Q: How can an antibody grip a surface that mixes nonpolar side chains with positively charged arginine and lysine? That is the problem at this site on an antibiotic biosynthesis monooxygenase from a Rhodospirillaceae bacterium.

The target is: MQAAIATLTAKEGAVDDLLAVGQEMAAAVNANEPGCLSYEVFKGEEANTIVFVERYENEAATEAHRNSDHFKTIGARMGPFMAARPAVLRLSDE

The starting Fv is: VH: EVQLQQSGVELVRAGSSVKMSCKASGYDVTSYIMNWVKQRPGQGLEWIGYNFPIFNFATYNEKFKGKTTLTVDKSSNTAYMQLRSLTSEDSAVYFCARSDFESPGNEFDYWGQGTTLTVSS VL: DIQMTQIPSSLSASLGDRVSISCRASQDIKNNLNWYQQKPDGTIKLLIYFADDLASGVPSRFSGSGSGTDYSLTISNLEQEDIATYFCQQARGRSFTFGGGTKLEIK

Here is the predicted structure of the unmutated complex.
């Protein structure tokens, strides 16, 4: 099993907009990626952050997420609200 | 196999602009970050910035802000760097280099062969 | 920006030697330190990432070490093909910066 914790930092005043696009991403992933075990988005404890908590069946499922059209399409709509590149923590139960 | 093939030698006049290409093969250019690096003799390697297609933004070293525009074209699987208002200080070898935003080191795992730019007066 | 000080700027050694190159960052970079090799023909490849992880296809005679602000690249059993210029890079900051480079020659 593979997991990721991805923290995105919004521009000042943009966290609710970023979260809304993140919620669209979560909906698309959960609807279209059978190898994704869970995909959830939260407001982070730090100001202006959102956090994705992601779980995948295996490495192939993680790659499928990364290469999906919905990831790229919806991800591109996040950029205008982002202050920096994501910080990603990758996890594995092996 | 991942490969980055850059456009050839550029000889341009001062004051003009140039647009260099970096064609990716073996992967989808929109799935990774594309970095650009300048190398002048005696100054080593200097990071210019990157394009991050997944999230549709670019980040620039402050030294190159206003000088440089970084773009990506999905249909040709090619990244581009435009330099404007060229001076002799822009004469250098320019590299493209791929990185993975999920890698903890942000390392540049594949490099193009470099494009030599010569700016004449 | 995070400054990278790389020493030495040049190094002359014999085949079979063990050599070390050092990089110091102006602040803690939390192991976000990579090493690259530039061959005389100008081509560049990744050697070491995240301070001590060996890149795919790189011989085990290359190793990285260090933490915090101080990092090293070590080449054991120096071979003719190791003639190159070596660069460290920090990738912690918003802007990435390289060390000044170390030109390695075989005497």
């Amino acid at each position: 099993m593979q997991a990721a914790i991805a923290t995105l930092t919004a521009k000042e005043g943009a966290v609710d907009d970023l979260l809304a696009v993140g919620q669209e991403m979560a909906a698309a992933v959960n609807a279209n990626e059978p190898g994704c075990l869970s995909y959830e988005v939260f407001k982070g404890e730090e100001a202006n952050t959102i956090v994705f908590v992601e779980r995948y069946e295996n490495e192939a499922a993680t790659e499928a997420h990364r290469n999906s059209d919905h990831f790229k399409t919806i991800g591109a709509r996040m950029g205008p609200f982002m202050a920096a590149r994501p910080a990603v923590l990758r996890l594995s139960d092996e | 196999e991942v490969q980055l093939q850059q456009s050839g030698v550029e000889l341009v006049r001062a004051g003009s602009s140039v647009k260099m290409s970096c064609k990716a093969s073996g992967y989808d250019v929109t799935s990774y970050i594309m970095n650009w690096v300048k190398q002048r003799p005696g100054q080593g390697l200097e990071w210019i910035g990157y394009n991050f297609p997944i999230f549709n933004f670019a980040t620039y070293n402050e030294k190159f802000k206003g000088k440089t525009t970084l773009t990506v074209d999905k249909s040709s699987n090619t990244a581009y760097m435009q330099l404007r208002s060229l001076t002799s200080e822009d004469s250098a070898v320019y590299f493209c280099a791929r990185s993975d935003f999920e890698s903890p080191g942000n390392e540049f795992d594949y490099w193009g062969q470099g494009t030599t730019l010569t700016v004449s007066s | 920006d995070i400054q990278m000080t790389q020493i030495p700027s040049s190094l002359s050694a014999s085949l079979g030697d063990r050599v070390s190159i050092s990089c110091r960052a102006s602040q803690d970079i939390k192991n976000n330190l990579n090493w690259y090799q530039q061959k005389p023909d100008g081509t560049i490849k990744l050697l070491i990432y995240f301070a001590d992880d060996l890149a795919s296809g790189v011989p085990s005679r290359f190793s990285g070490s260090g933490s915090g602000t101080d990092y090293s690249l070590t080449i054991s059993n120096l071979e003719q093909e190791d003639i190159a210029t070596y660069f460290c890079q920090q990738a912690r900051g918003r802007s990435f910066t390289f060390g000044g480079g170390t030109k390695l020659e075989i005497k």

A: Nonpolar groups generally need close packing, while charges need partners or water. All structures and outcomes here are computed predictions, not measurements. Numbering is sequential along each chain, not by an antibody scheme, and each variant is built on and compared with the running best.

Q: Heavy-chain Y32 grazes target R66, and heavy-chain F52 rests on target R85 and P86. What do Y32D and F52W do together?

A: The variant ranks far worse and is dropped. No reliable pose emerges, so contacts cannot explain the loss.

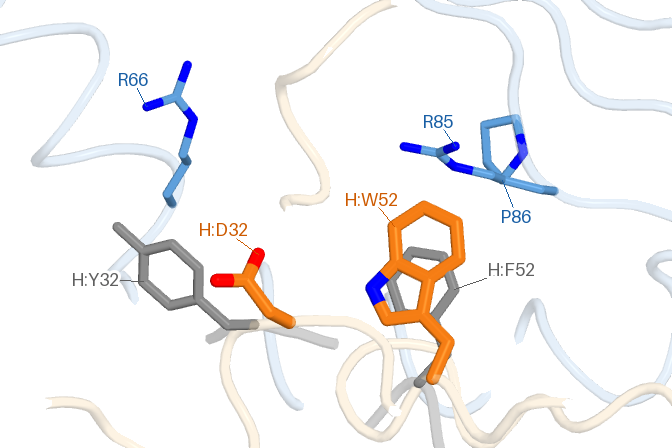
Heavy-chain Y32D and F52W near target R66, R85 and P86, with old side chains gray, new ones orange and target residues blue. Dashes in these pictures mark polar contacts in a single prediction; the discussion ignores those that don't recur across predictions.

Q: What about heavy-chain S31L and I54V? The serine hydrogen-bonds to target R66, N67 and K72; the isoleucine touches target F71 and bonds backbone to backbone with A76.

A: Computed binding goes up, making this the running best. Both new residues pack against target K72 and keep their backbone bonds. Nonpolar contact with the lysine may outweigh the lost hydrogen bonds, though neither substitution can be credited alone.

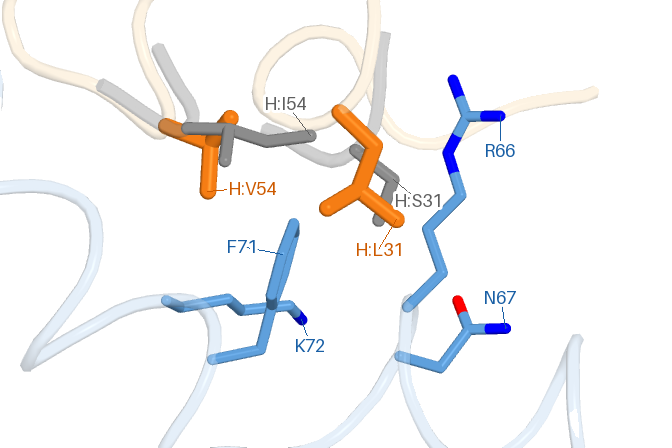
Heavy-chain S31L and I54V with target R66, N67, F71 and K72.

Q: And heavy-chain I33Q with F55V? The isoleucine meets target R85, while the phenylalanine lies among target F71, G75, M78, M82 and P86.

A: The pair is predicted to be strongly deleterious. The antibody cannot be placed confidently, so lost packing is only a guess.

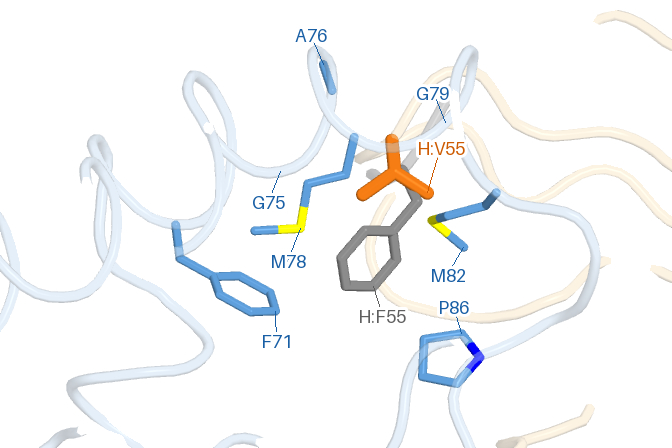
Heavy-chain F55V, overlaid on the earlier pose, with target F71, M78, M82 and P86.

Q: Heavy-chain F57 covers target G79 and M82 through A84, and heavy-chain E102 forms salt bridges with target R66 and R90. How do F57D and E102M fare?

A: Computed binding falls sharply. Aspartate finds no stable contact, and methionine keeps the packing on target V88 and R90 without the salt bridges. Either loss could matter.

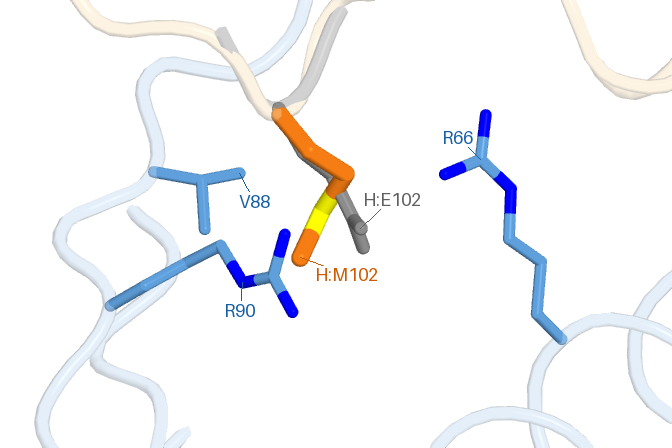
Heavy-chain E102M with target R66, V88 and R90.

Q: What of heavy-chain S99Y with light-chain R94F? The old residues only brush target R85 and A83, respectively.

A: This ranks worse. Tyrosine packs against and hydrogen-bonds to target R85, but heavy-chain N106 loses those same contacts, and the phenylalanine hardly reaches that arginine. One partner may simply displace another.

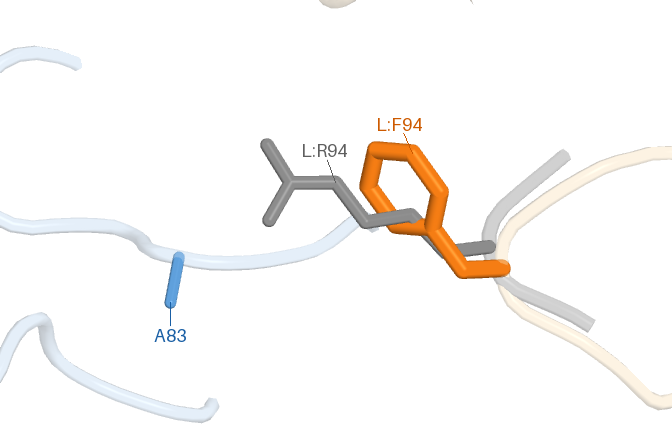
Light-chain R94F beside target A83.

Q: Heavy-chain F101 lies against target R66, P86 and V88. What does F101Y do?

A: It is predicted to be neutral and is not kept. The contacts persist, suggesting that the hydroxyl is tolerated but adds little.

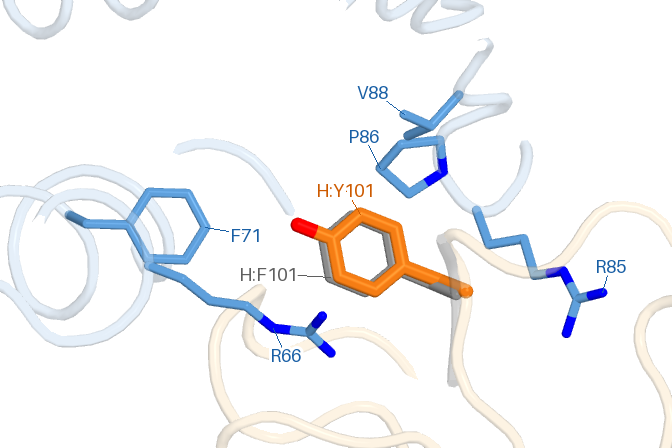
Heavy-chain F101Y with target R66, P86 and V88.

Q: Heavy-chain Y32 now leans on target R66, which forms a salt bridge with heavy-chain D100. What follows from Y32R and D100L?

A: The variant is predicted to bind far worse, with no dependable pose. Removing an acid and adding a positive charge beside an arginine is plausibly unfavorable.

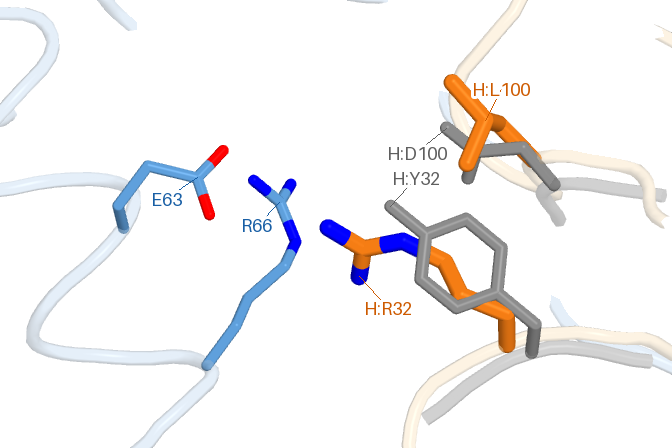
Heavy-chain Y32R and D100L with target E63 and R66.

Q: How about heavy-chain F55L with light-chain F96H? The first ring occupies the patch around target M78, and the second skims target R85.

A: It underperforms badly in silico. Its placement is uncertain, and this pair cannot show which substitution is responsible.

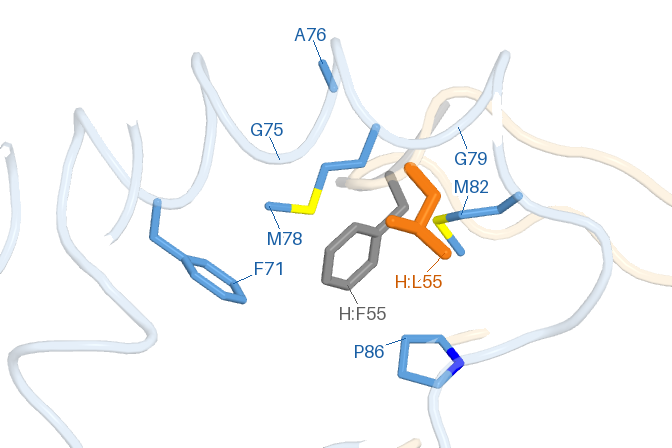
Heavy-chain F55L, overlaid on the earlier pose, with target F71, M78 and M82.

Q: What does heavy-chain D100N do alone, at the salt bridge to target R66?

A: Computed binding goes down. Asparagine makes only glancing contact with the arginine. Since it resembles aspartate in size, the missing charge is the likely cause.

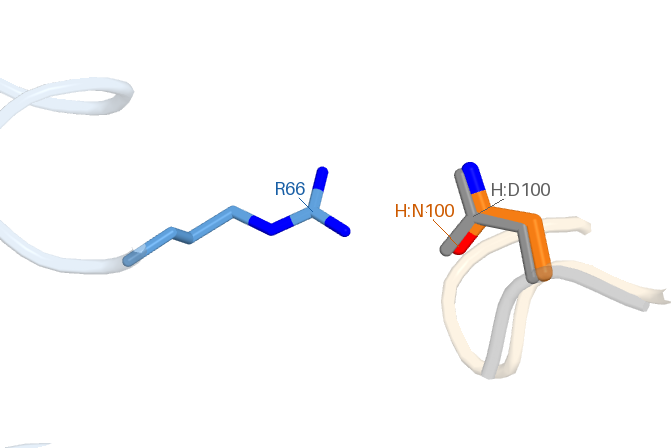
Heavy-chain D100N beside target R66.

Q: And heavy-chain F55L by itself, where the ring spans target F71, G75, M78, M82 and P86?

A: It ranks far worse. Leucine keeps the backbone hydrogen bond to target G79 but loses F71 and M78, apparently lacking the ring's reach. This could suffice to explain the earlier pair containing it.

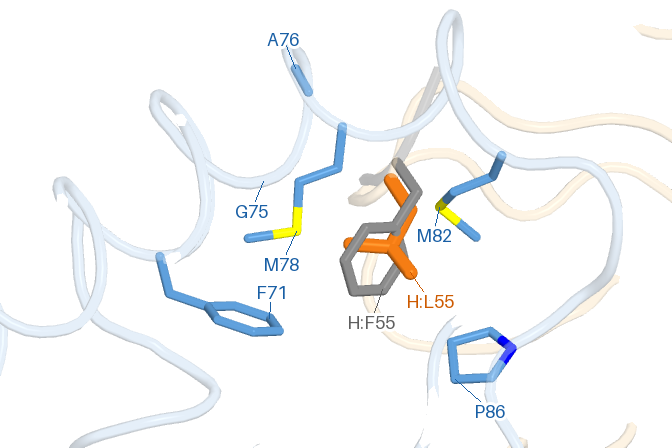
Heavy-chain F55L with target F71, G75, M78, M82 and P86.

Q: Heavy-chain Y50 sits against target R85, which heavy-chain S99 scarcely reaches. What happens with Y50H and S99R?

A: Predicted binding drops steeply, and no pose is trustworthy. Repulsion between arginines is possible, but so is harm from losing the tyrosine.

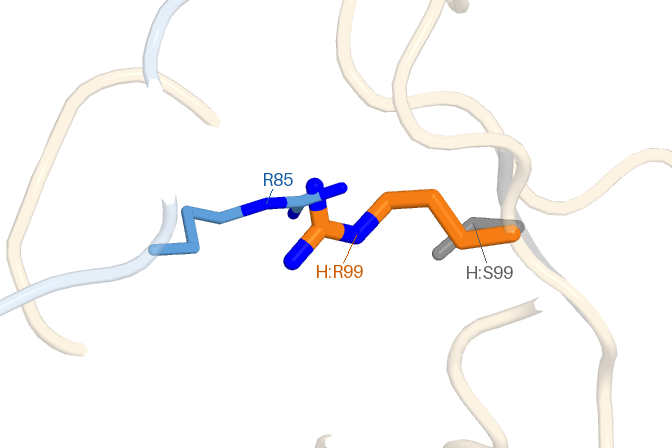
Heavy-chain S99R, overlaid on the earlier pose, beside target R85.

Q: What about heavy-chain D100A and F101Q, replacing the acid paired with target R66 and the ring on target R66, P86 and V88?

A: The combination is predicted to be deleterious. Alanine grazes target R85 and glutamine makes a backbone hydrogen bond to it, probably too little to repay the lost salt bridge and ring packing.

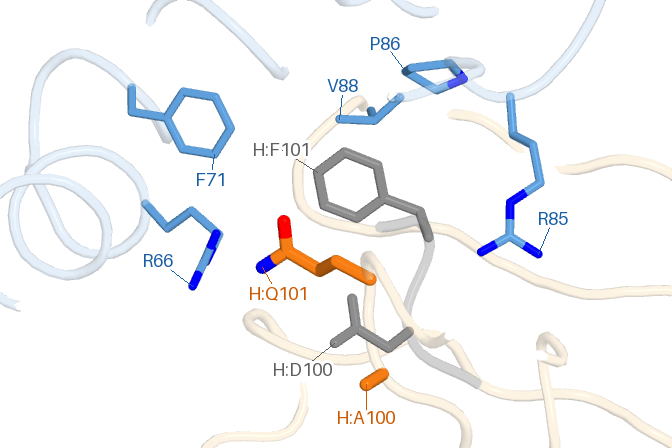
Heavy-chain D100A and F101Q with target R66, R85, P86 and V88.

Q: Heavy-chain V54 touches target F71 and K72, and heavy-chain F57 covers target G79 and M82 through A84. How do V54G and F57I compare?

A: They rank far worse. Glycine retains only the backbone bond to target A76, and isoleucine reaches only target M82. Both seem too small to cover the surface.

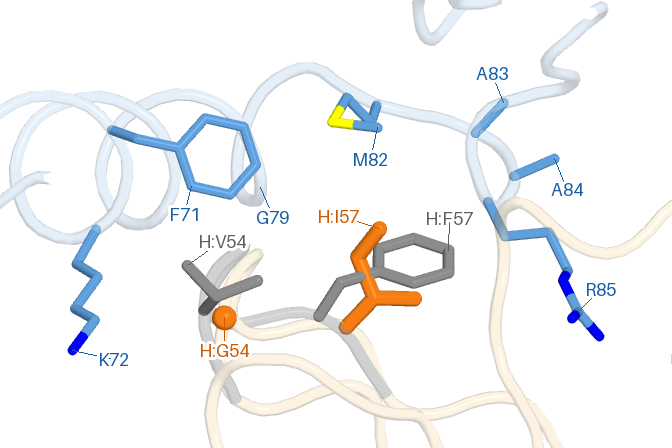
Heavy-chain V54G and F57I with target F71, K72, G79 and M82.

Q: Suppose heavy-chain D100H accompanies F101Y, altering two residues that contact target R66?

A: Computed binding goes down sharply. Histidine makes no salt bridge, and tyrosine holds target P86 and V88 but loses R66. Since F101Y alone is neutral, D100H is the likelier cause.

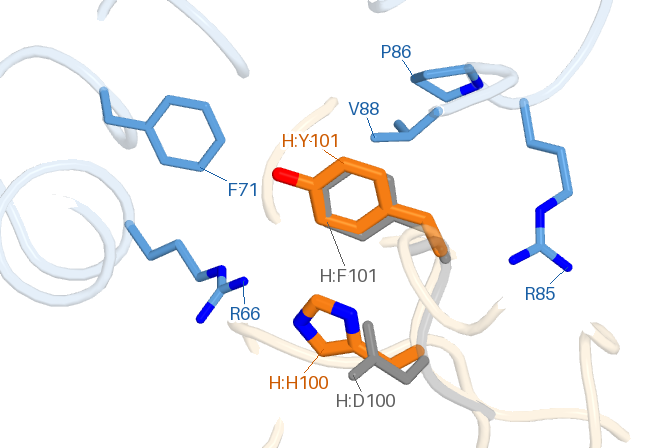
Heavy-chain D100H and F101Y with target R66, P86 and V88.

Q: Light-chain R94 has only marginal contact with target A83. What does R94E do?

A: It outperforms the running best in silico and takes its place. Glutamate packs against target A84, and light-chain F96 settles on target R85. Reversing the charge near that arginine probably helps, although no new salt bridge appears.

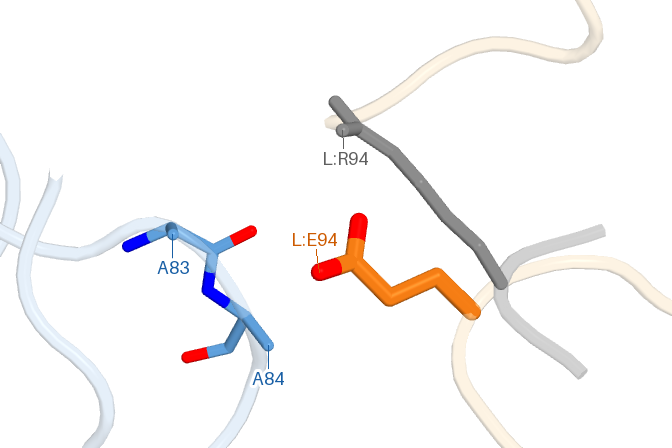
Light-chain R94E with target A83 and A84.

Q: How does heavy-chain F55I fare in place of the ring among target F71, M78 and M82?

A: It is predicted to bind far worse. Like leucine, isoleucine keeps target G75, M82 and P86 but misses F71 and M78, so being nonpolar appears insufficient.

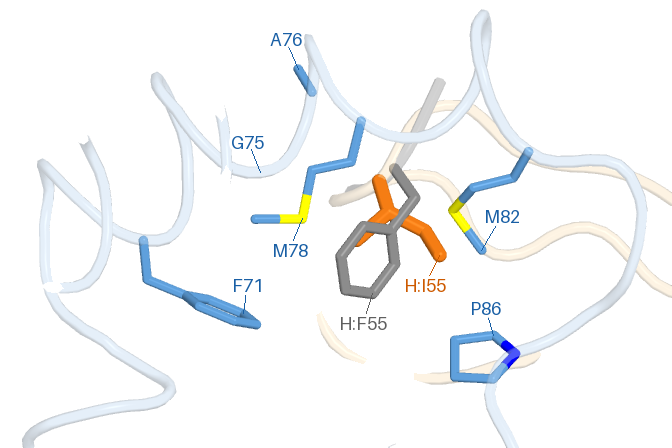
Heavy-chain F55I with target F71, M78, M82 and P86.

Q: And heavy-chain V54T with F101L? The valine contacts target F71 and K72, and the phenylalanine target R66, P86 and V88.

A: This variant ranks worse. Threonine loses target K72, while leucine trades target R66 for R85. Poorer packing at either position could be responsible.

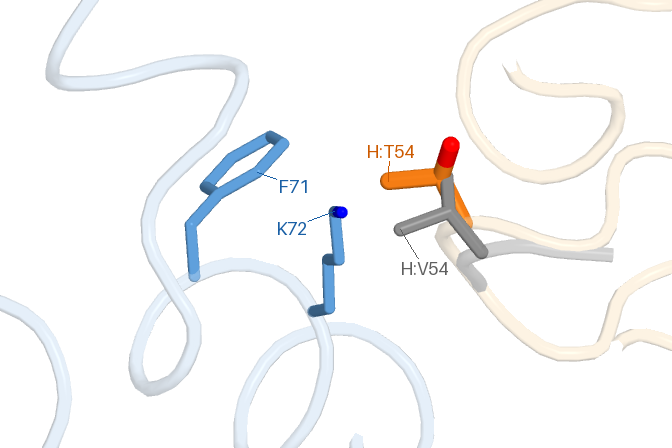
Heavy-chain V54T with target F71 and K72.

Q: Heavy-chain I33 and Y50 both rest on target R85. What comes of I33F with Y50L?

A: The pair is predicted to be beneficial and is carried forward. Phenylalanine reaches target R85 and P86, leucine largely withdraws, and light-chain E94 gains a backbone hydrogen bond to that arginine. Some contacts go, including the salt bridge from heavy-chain D28 to target K72. The smaller leucine may make room for the new ring, but neither substitution is isolated.

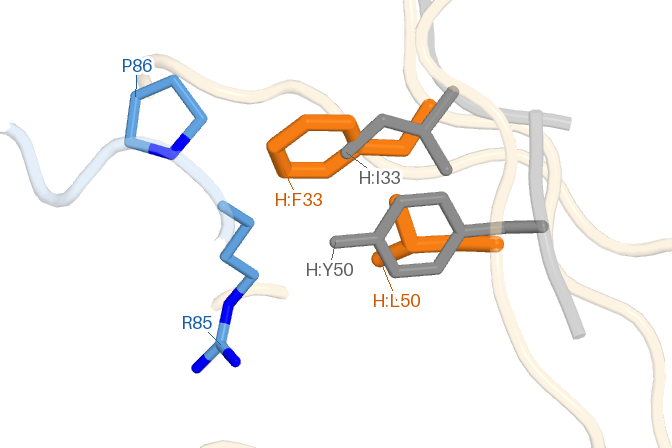
Heavy-chain I33F and Y50L with target R85 and P86.

Q: Which design is best overall?

A: The one carrying heavy-chain S31L, I33F, Y50L and I54V with light-chain R94E. It ranks far better than the start, with a confidently predicted interface.

Its sequence is: VH: EVQLQQSGVELVRAGSSVKMSCKASGYDVTLYFMNWVKQRPGQGLEWIGLNFPVFNFATYNEKFKGKTTLTVDKSSNTAYMQLRSLTSEDSAVYFCARSDFESPGNEFDYWGQGTTLTVSS VL: DIQMTQIPSSLSASLGDRVSISCRASQDIKNNLNWYQQKPDGTIKLLIYFADDLASGVPSRFSGSGSGTDYSLTISNLEQEDIATYFCQQARGESFTFGGGTKLEIK

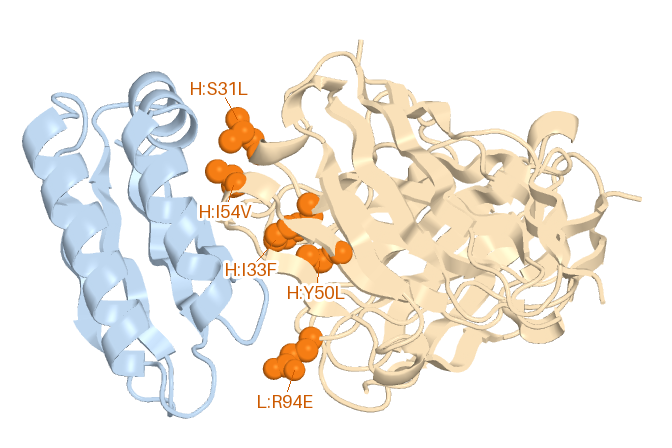
The final complex, with the target pale blue, the binder pale orange and side chains that differ from the start as orange spheres.

Q: So what does this target want from a binder?

A: The predictions favor phenylalanine at heavy-chain 55 to reach target F71 and M78, flanked by a compact nonpolar residue at heavy-chain 54 and a ring at 57. They favor acids at heavy-chain 100 and 102, facing target R66 and R90, with phenylalanine or tyrosine between them. Around target R85, they favor heavy-chain F33 paired with L50, backbone hydrogen bonds involving the light chain, and glutamate at light-chain 94.

Single substitutions support the preferences at heavy-chain 55 and 100 and light-chain 94; the others, including leucine at heavy-chain 31, rest mostly on pairs. For predicted binding, avoid aliphatic replacements for heavy-chain F55, removing the charge of heavy-chain D100 and, less certainly, adding positive charge beside the target's arginines.